Scientist: The target is single-stranded DNA-binding protein, with this sequence: MNTACLIGLVACLPRPVGADGEVGLLLITQRDPAGDRIDRHRVILSPRHTPDLAEFSPGATVYVEGHLARHGERRRVSVIAHRAWSIAPAPPAPEETPATGTHASPREHRRAGHARRVAIGTARERLIWVRPTTVRPGSAAAATPSPKRPGWRPPSPSQ

The starting minibinder is: GLERIRRFLRSEAFRELLEHFIFENRGNLELIRRFISKIRALRHALSSGSSSAEEAFAALLAFLREVGFDSSDYLRRFLEQQ

Nothing here has been measured; every structure and outcome is a computed prediction.

Does Ile22→Ala enhance binding to the target?

Colleague: Yes, the predicted gain is large. Either side chain, on the binder's second helix, only grazes target Ile7. Elsewhere, binder His20 and Phe23 now meet target Pro33, and binder Ile39 meets target Ile87. Removing bulk may let the helices settle closer. This candidate becomes the incumbent.

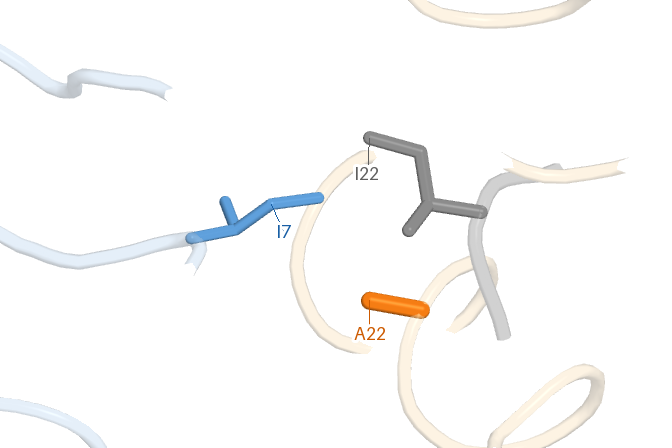
Ile22→Ala beside target Ile7, with the old side chain gray, the new one orange and target residues blue. Dashes in these pictures mark polar contacts in a single prediction; the text follows the consensus of the predictions, so the two can differ.

Scientist: Would Phe14→Tyr/Leu29→Met/Arg33→Lys/Ile36→Phe make binding worse or better?

Colleague: Much worse, by prediction. In the incumbent, Phe14 on helix two touches target Ala88. On helix three, Leu29 meets target Cys5, Arg33 forms a salt bridge with target Glu65, and Ile36 rests against target Tyr63, Trp85 and Ile87. The candidate cannot be placed reliably on the target. Phenylalanine might crowd that hydrophobic patch, but no single edit can be blamed.

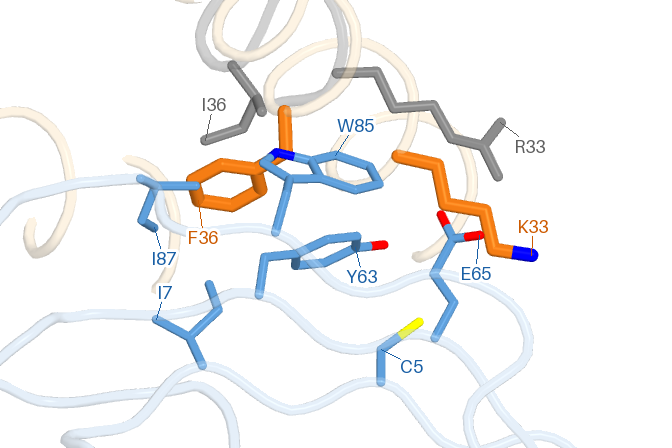
Ile36→Phe and Arg33→Lys, with target Cys5, Ile7, Tyr63, Glu65, Trp85 and Ile87.

Scientist: Is Arg10→Trp harmful or helpful to the complex?

Colleague: Harmful, in the prediction. Both residues reach from the binder's first helix to Pro89 in a target loop. Aromatic rings often pair well with proline, and the contacts don't explain this loss.

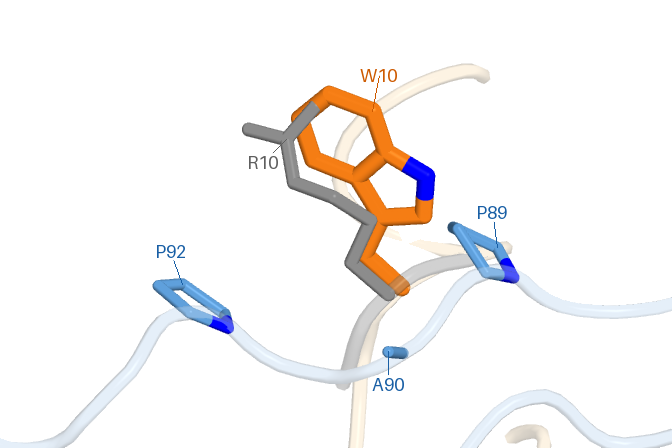
Arg10→Trp near target Pro89, Ala90 and Pro92.

Scientist: Does Arg10→Ala/Glu19→Leu/Ile32→Lys/Ile36→Val enhance binding?

Colleague: Yes, predicted binding improves greatly. Ala10 gives up target Pro89. On helix two, Glu19 hardly reached target Gln30, whereas Leu19 lies against the target strand at Gly8 and Leu9. On helix three, Ile32 only skimmed target Ile7 and Tyr63; Lys32 lies along Cys5 and Ile7 and hydrogen-bonds to the Cys5 backbone. The smaller Val36 keeps target Tyr63, Trp85 and Ile87 and adds Ile7.

Binder Arg15, Ala22 and Leu29 also engage target Pro91, Ile7 and Thr3, respectively, while binder Arg43 loses its hydrogen bond to target Ser86. Better coverage of the strands probably helps, though the credit belongs to the set. All four edits carry forward.

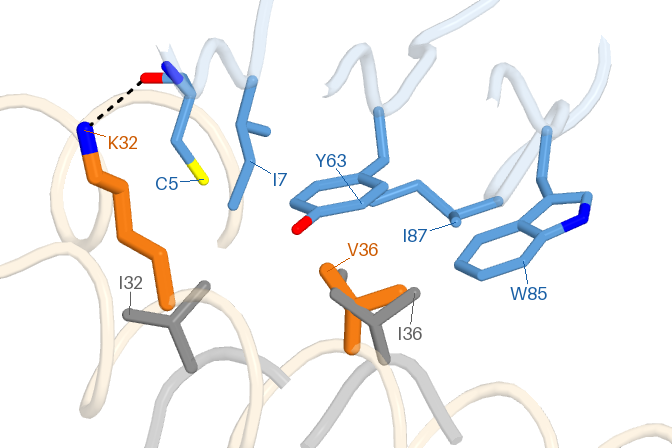
Ile36→Val and Ile32→Lys, with target Cys5, Ile7, Tyr63, Trp85 and Ile87.

Scientist: Hypothetically, would Lys32→Arg make binding worse or better?

Colleague: Far worse, as modelled. Arginine keeps the charge and both interactions with target Cys5, but loses Ile7. The binder shifts, its Leu29 leaving target Thr3 and its Arg15 meeting target Leu9. The broad guanidinium group may fit poorly where a slender lysine lay.

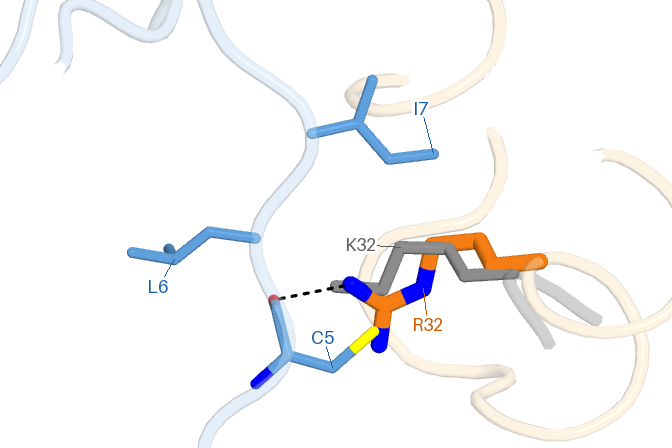
Lys32→Arg beside target Cys5, Leu6 and Ile7.

Scientist: Is Leu29→Pro harmful or helpful?

Colleague: Neither; it is predicted to be roughly neutral. Proline keeps target Cys5 but drops Thr3, and the binder's position shifts. Helices often tolerate proline near their start, which may apply here. The incumbent keeps leucine.

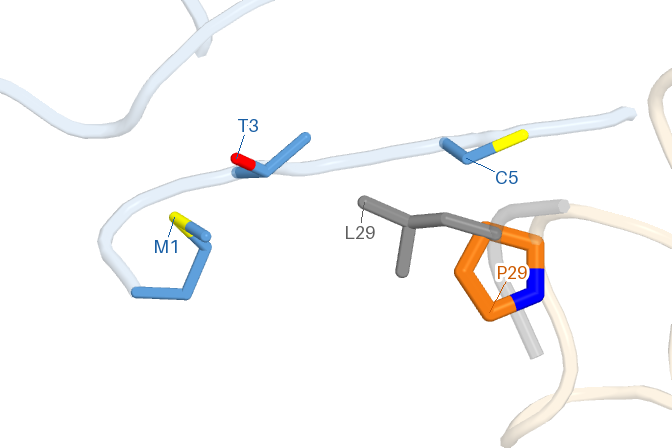
Leu29→Pro with target Met1, Thr3 and Cys5.

Scientist: Does Glu12→Ala enhance binding?

Colleague: No, predicted binding is essentially unaltered. Neither residue at this helix-two position has a lasting contact with the target, so the charge appears to matter little. Glu12 stays.

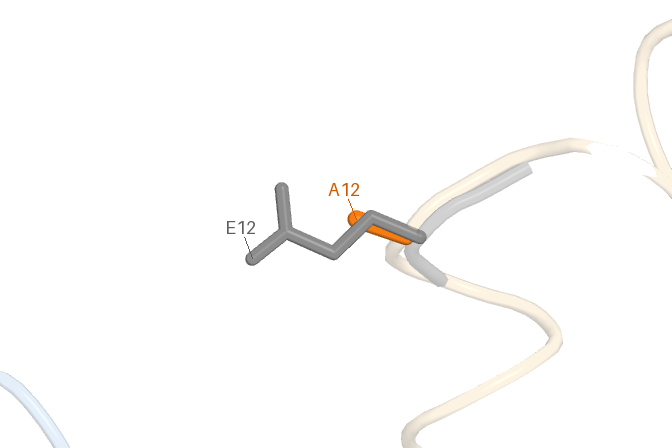
Glu12→Ala, with no target residue near enough to draw.

Scientist: Would Lys32→Ile make binding worse or better?

Colleague: The prediction is worse. Isoleucine touches target Cys5, Ile7 and Tyr63, but its side chain cannot hydrogen-bond to the Cys5 backbone. Binder Val36 also loses target Ile87, although binder Arg43 gains a salt bridge with target Glu55. Lysine seems to suit this site because it supplies both the hydrogen bond and the Ile7 contact, while arginine and isoleucine each supply only one.

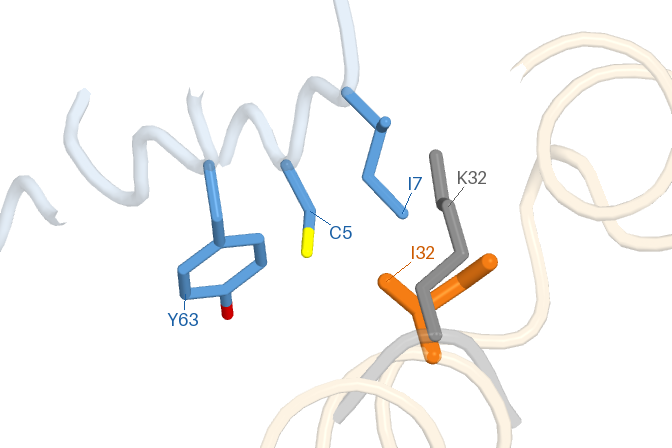
Lys32→Ile with target Cys5, Ile7 and Tyr63.

Scientist: Is Phe23→Ala harmful or helpful?

Colleague: Helpful, according to the prediction. On helix two, Phe23 leaned on the target loop at Arg31, Asp32 and Pro33; alanine sits against Gln30, Asp32 and Pro33. Binder His20 gains a hydrogen bond to the Pro33 backbone, and binder Glu24 also reaches that proline. The ring may have been holding the loop away. Binder Arg26 now approaches the similarly charged target Arg31, but the candidate still becomes the incumbent.

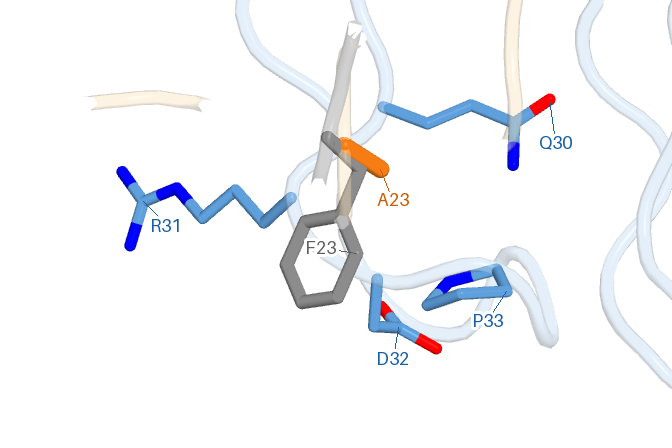
Phe23→Ala with target Gln30, Arg31, Asp32 and Pro33.

Scientist: Does His20→Trp/Glu24→Pro/Val36→Ile/Arg40→Lys enhance binding?

Colleague: No, predicted binding falls sharply, and no dependable arrangement of the complex emerges. The edits replace two of the binder's contacts with target Pro33, its valine in the hydrophobic patch, and the arginine lying against target Trp85. Tryptophan could crowd the loop and proline could distort helix two, but their effects can't be separated from the others.

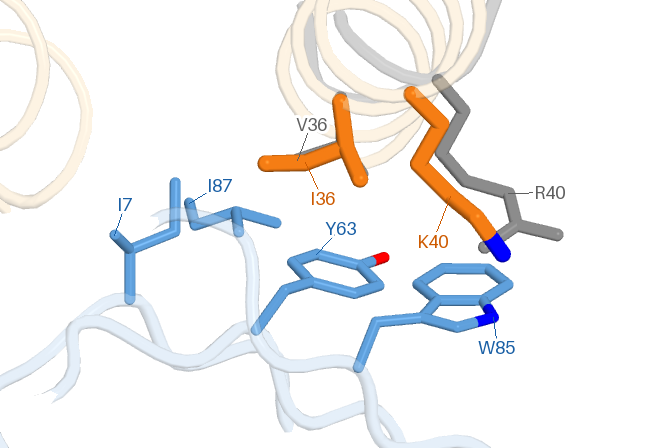
Val36→Ile and Arg40→Lys, with target Ile7, Tyr63, Trp85 and Ile87.

Scientist: Would Ala23→Gly/Leu29→Tyr/Arg33→Lys/Arg40→Met make binding worse or better?

Colleague: It is expected to be worse. Without alanine's methyl group, Gly23 only brushes target Gln30 and Arg31. Lys33 touches target Glu65 but lacks the salt bridge. Met40 keeps target Trp85, and Tyr29 spans target Thr3, Ala4 and Cys5, hydrogen-bonding to the Thr3 backbone. Binder Arg43 switches its backbone hydrogen bond from target Ile87 to Ser86. The losses may outweigh tyrosine's additions, though no edit is isolated.

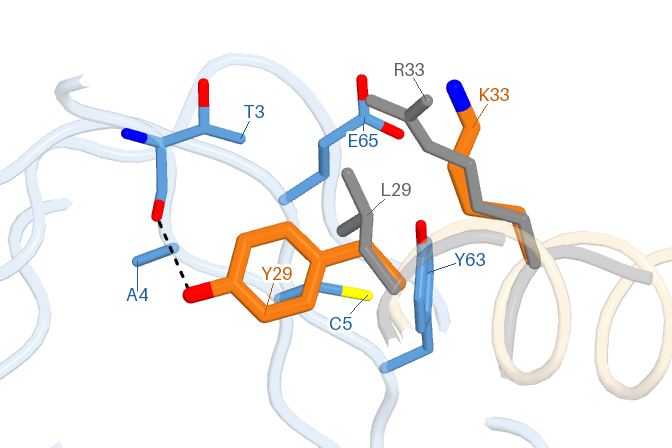
Leu29→Tyr and Arg33→Lys, with target Thr3, Ala4, Cys5, Tyr63 and Glu65.

Scientist: Is Arg15→Lys harmful or helpful?

Colleague: It is predicted to be harmful. Arg15 extends from helix two to target Pro91. Lysine instead touches target Ala88 and hydrogen-bonds to the Pro89 backbone, while binder Ala23 loses target Pro33. Since the charge is unchanged, arginine's reach or flat tip may be what matters.

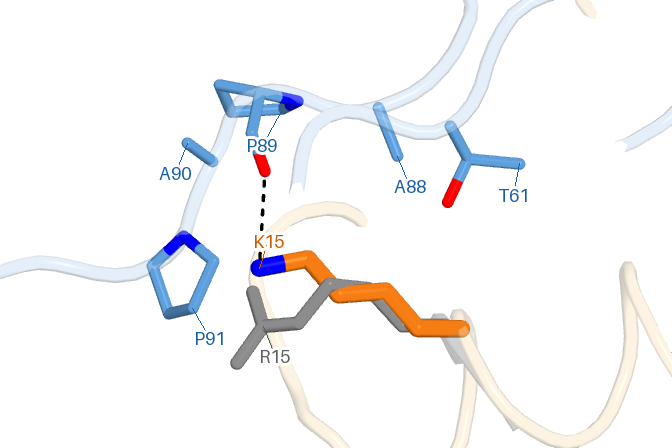
Arg15→Lys near target Thr61, Ala88, Pro89, Ala90 and Pro91.

Scientist: Does Lys32→Arg/Arg33→Tyr/Ile39→Val/Arg40→Gln enhance binding?

Colleague: No, it greatly reduces predicted binding. Arg32 retains only the hydrogen bond to the target Cys5 backbone. Tyr33 forfeits the salt bridge and scarcely reaches target Tyr63 and Glu65. Further along helix three, Val39 meets target Ile87 more fully than isoleucine did, and Gln40 keeps target Trp85 and adds a hydrogen bond to it. Lys32→Arg was damaging alone, so it is a likely contributor.

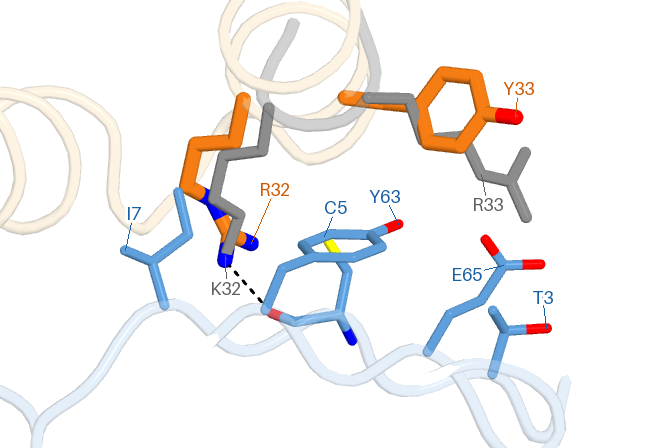
Arg33→Tyr and Lys32→Arg, with target Thr3, Cys5, Ile7, Tyr63 and Glu65.

Scientist: Now that the incumbent has Ala23, would Leu29→Pro make binding worse or better?

Colleague: Neither, by prediction. Proline again keeps target Cys5 and loses Thr3. Binder Leu19 gains target Gln30, while binder Arg33 loses its salt bridge to target Glu65, suggesting that this bridge is not indispensable. Leucine stays.

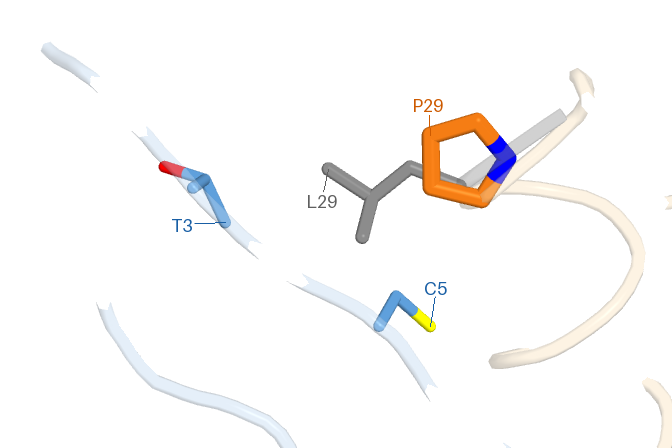
Leu29→Pro beside target Thr3 and Cys5.

Scientist: Is Arg26→Ile harmful or helpful?

Colleague: Neither; the computed outcome is about the same. From the loop between binder helices two and three, isoleucine still touches target Arg31 and removes the pairing of positive charges. That repulsion may cost little, perhaps because water screens it. The incumbent stands.

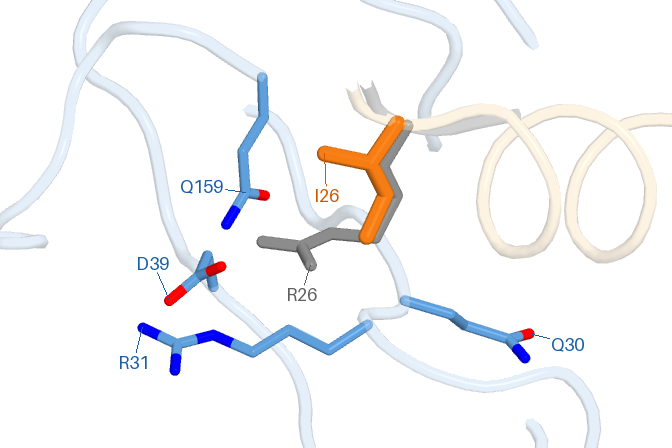
Arg26→Ile with target Gln30, Arg31, Asp39 and Gln159.

Scientist: Which design is best overall?

Colleague: The one carrying Arg10→Ala/Glu19→Leu/Ile22→Ala/Phe23→Ala/Ile32→Lys/Ile36→Val. It is predicted to bind far better than the starting design, with a confidently modelled interface.

Its sequence is: GLERIRRFLASEAFRELLLHFAAENRGNLELKRRFVSKIRALRHALSSGSSSAEEAFAALLAFLREVGFDSSDYLRRFLEQQ

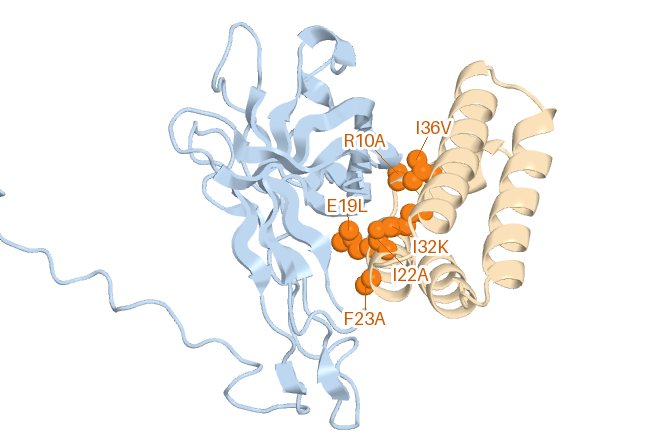
The whole final complex, with the target pale blue, the binder pale orange and side chains that differ from the start as orange spheres.

Scientist: What does this target want from a binder?

Colleague: The predictions favor close coverage of its strands with modestly sized hydrophobic side chains. Binder Val36 covers target Ile7, Tyr63, Trp85 and Ile87, supported by Phe35 at Ile7, Leu18 at Thr61 and Ile87, and Leu19 at Gly8 and Leu9. Val36 and Leu19 arrived in a group, so their individual worth is uncertain.

Single edits give clearer preferences on the binder: lysine at 32, to reach both the target Cys5 backbone and Ile7; arginine at 15, to reach target Pro91; and alanine at 22 and 23, apparently letting helix two approach the target and His20 bond to the Pro33 backbone. Around the edges, binder Arg33, Arg40 and Arg43 meet target Glu65, Trp85 and the Ile87 backbone, while binder positions 12, 26 and 29 each tolerate a substitution.

The predictions argue against restoring bulk at binder positions 22 and 23, placing tryptophan at 10, or treating lysine and arginine as interchangeable at 15 and 32.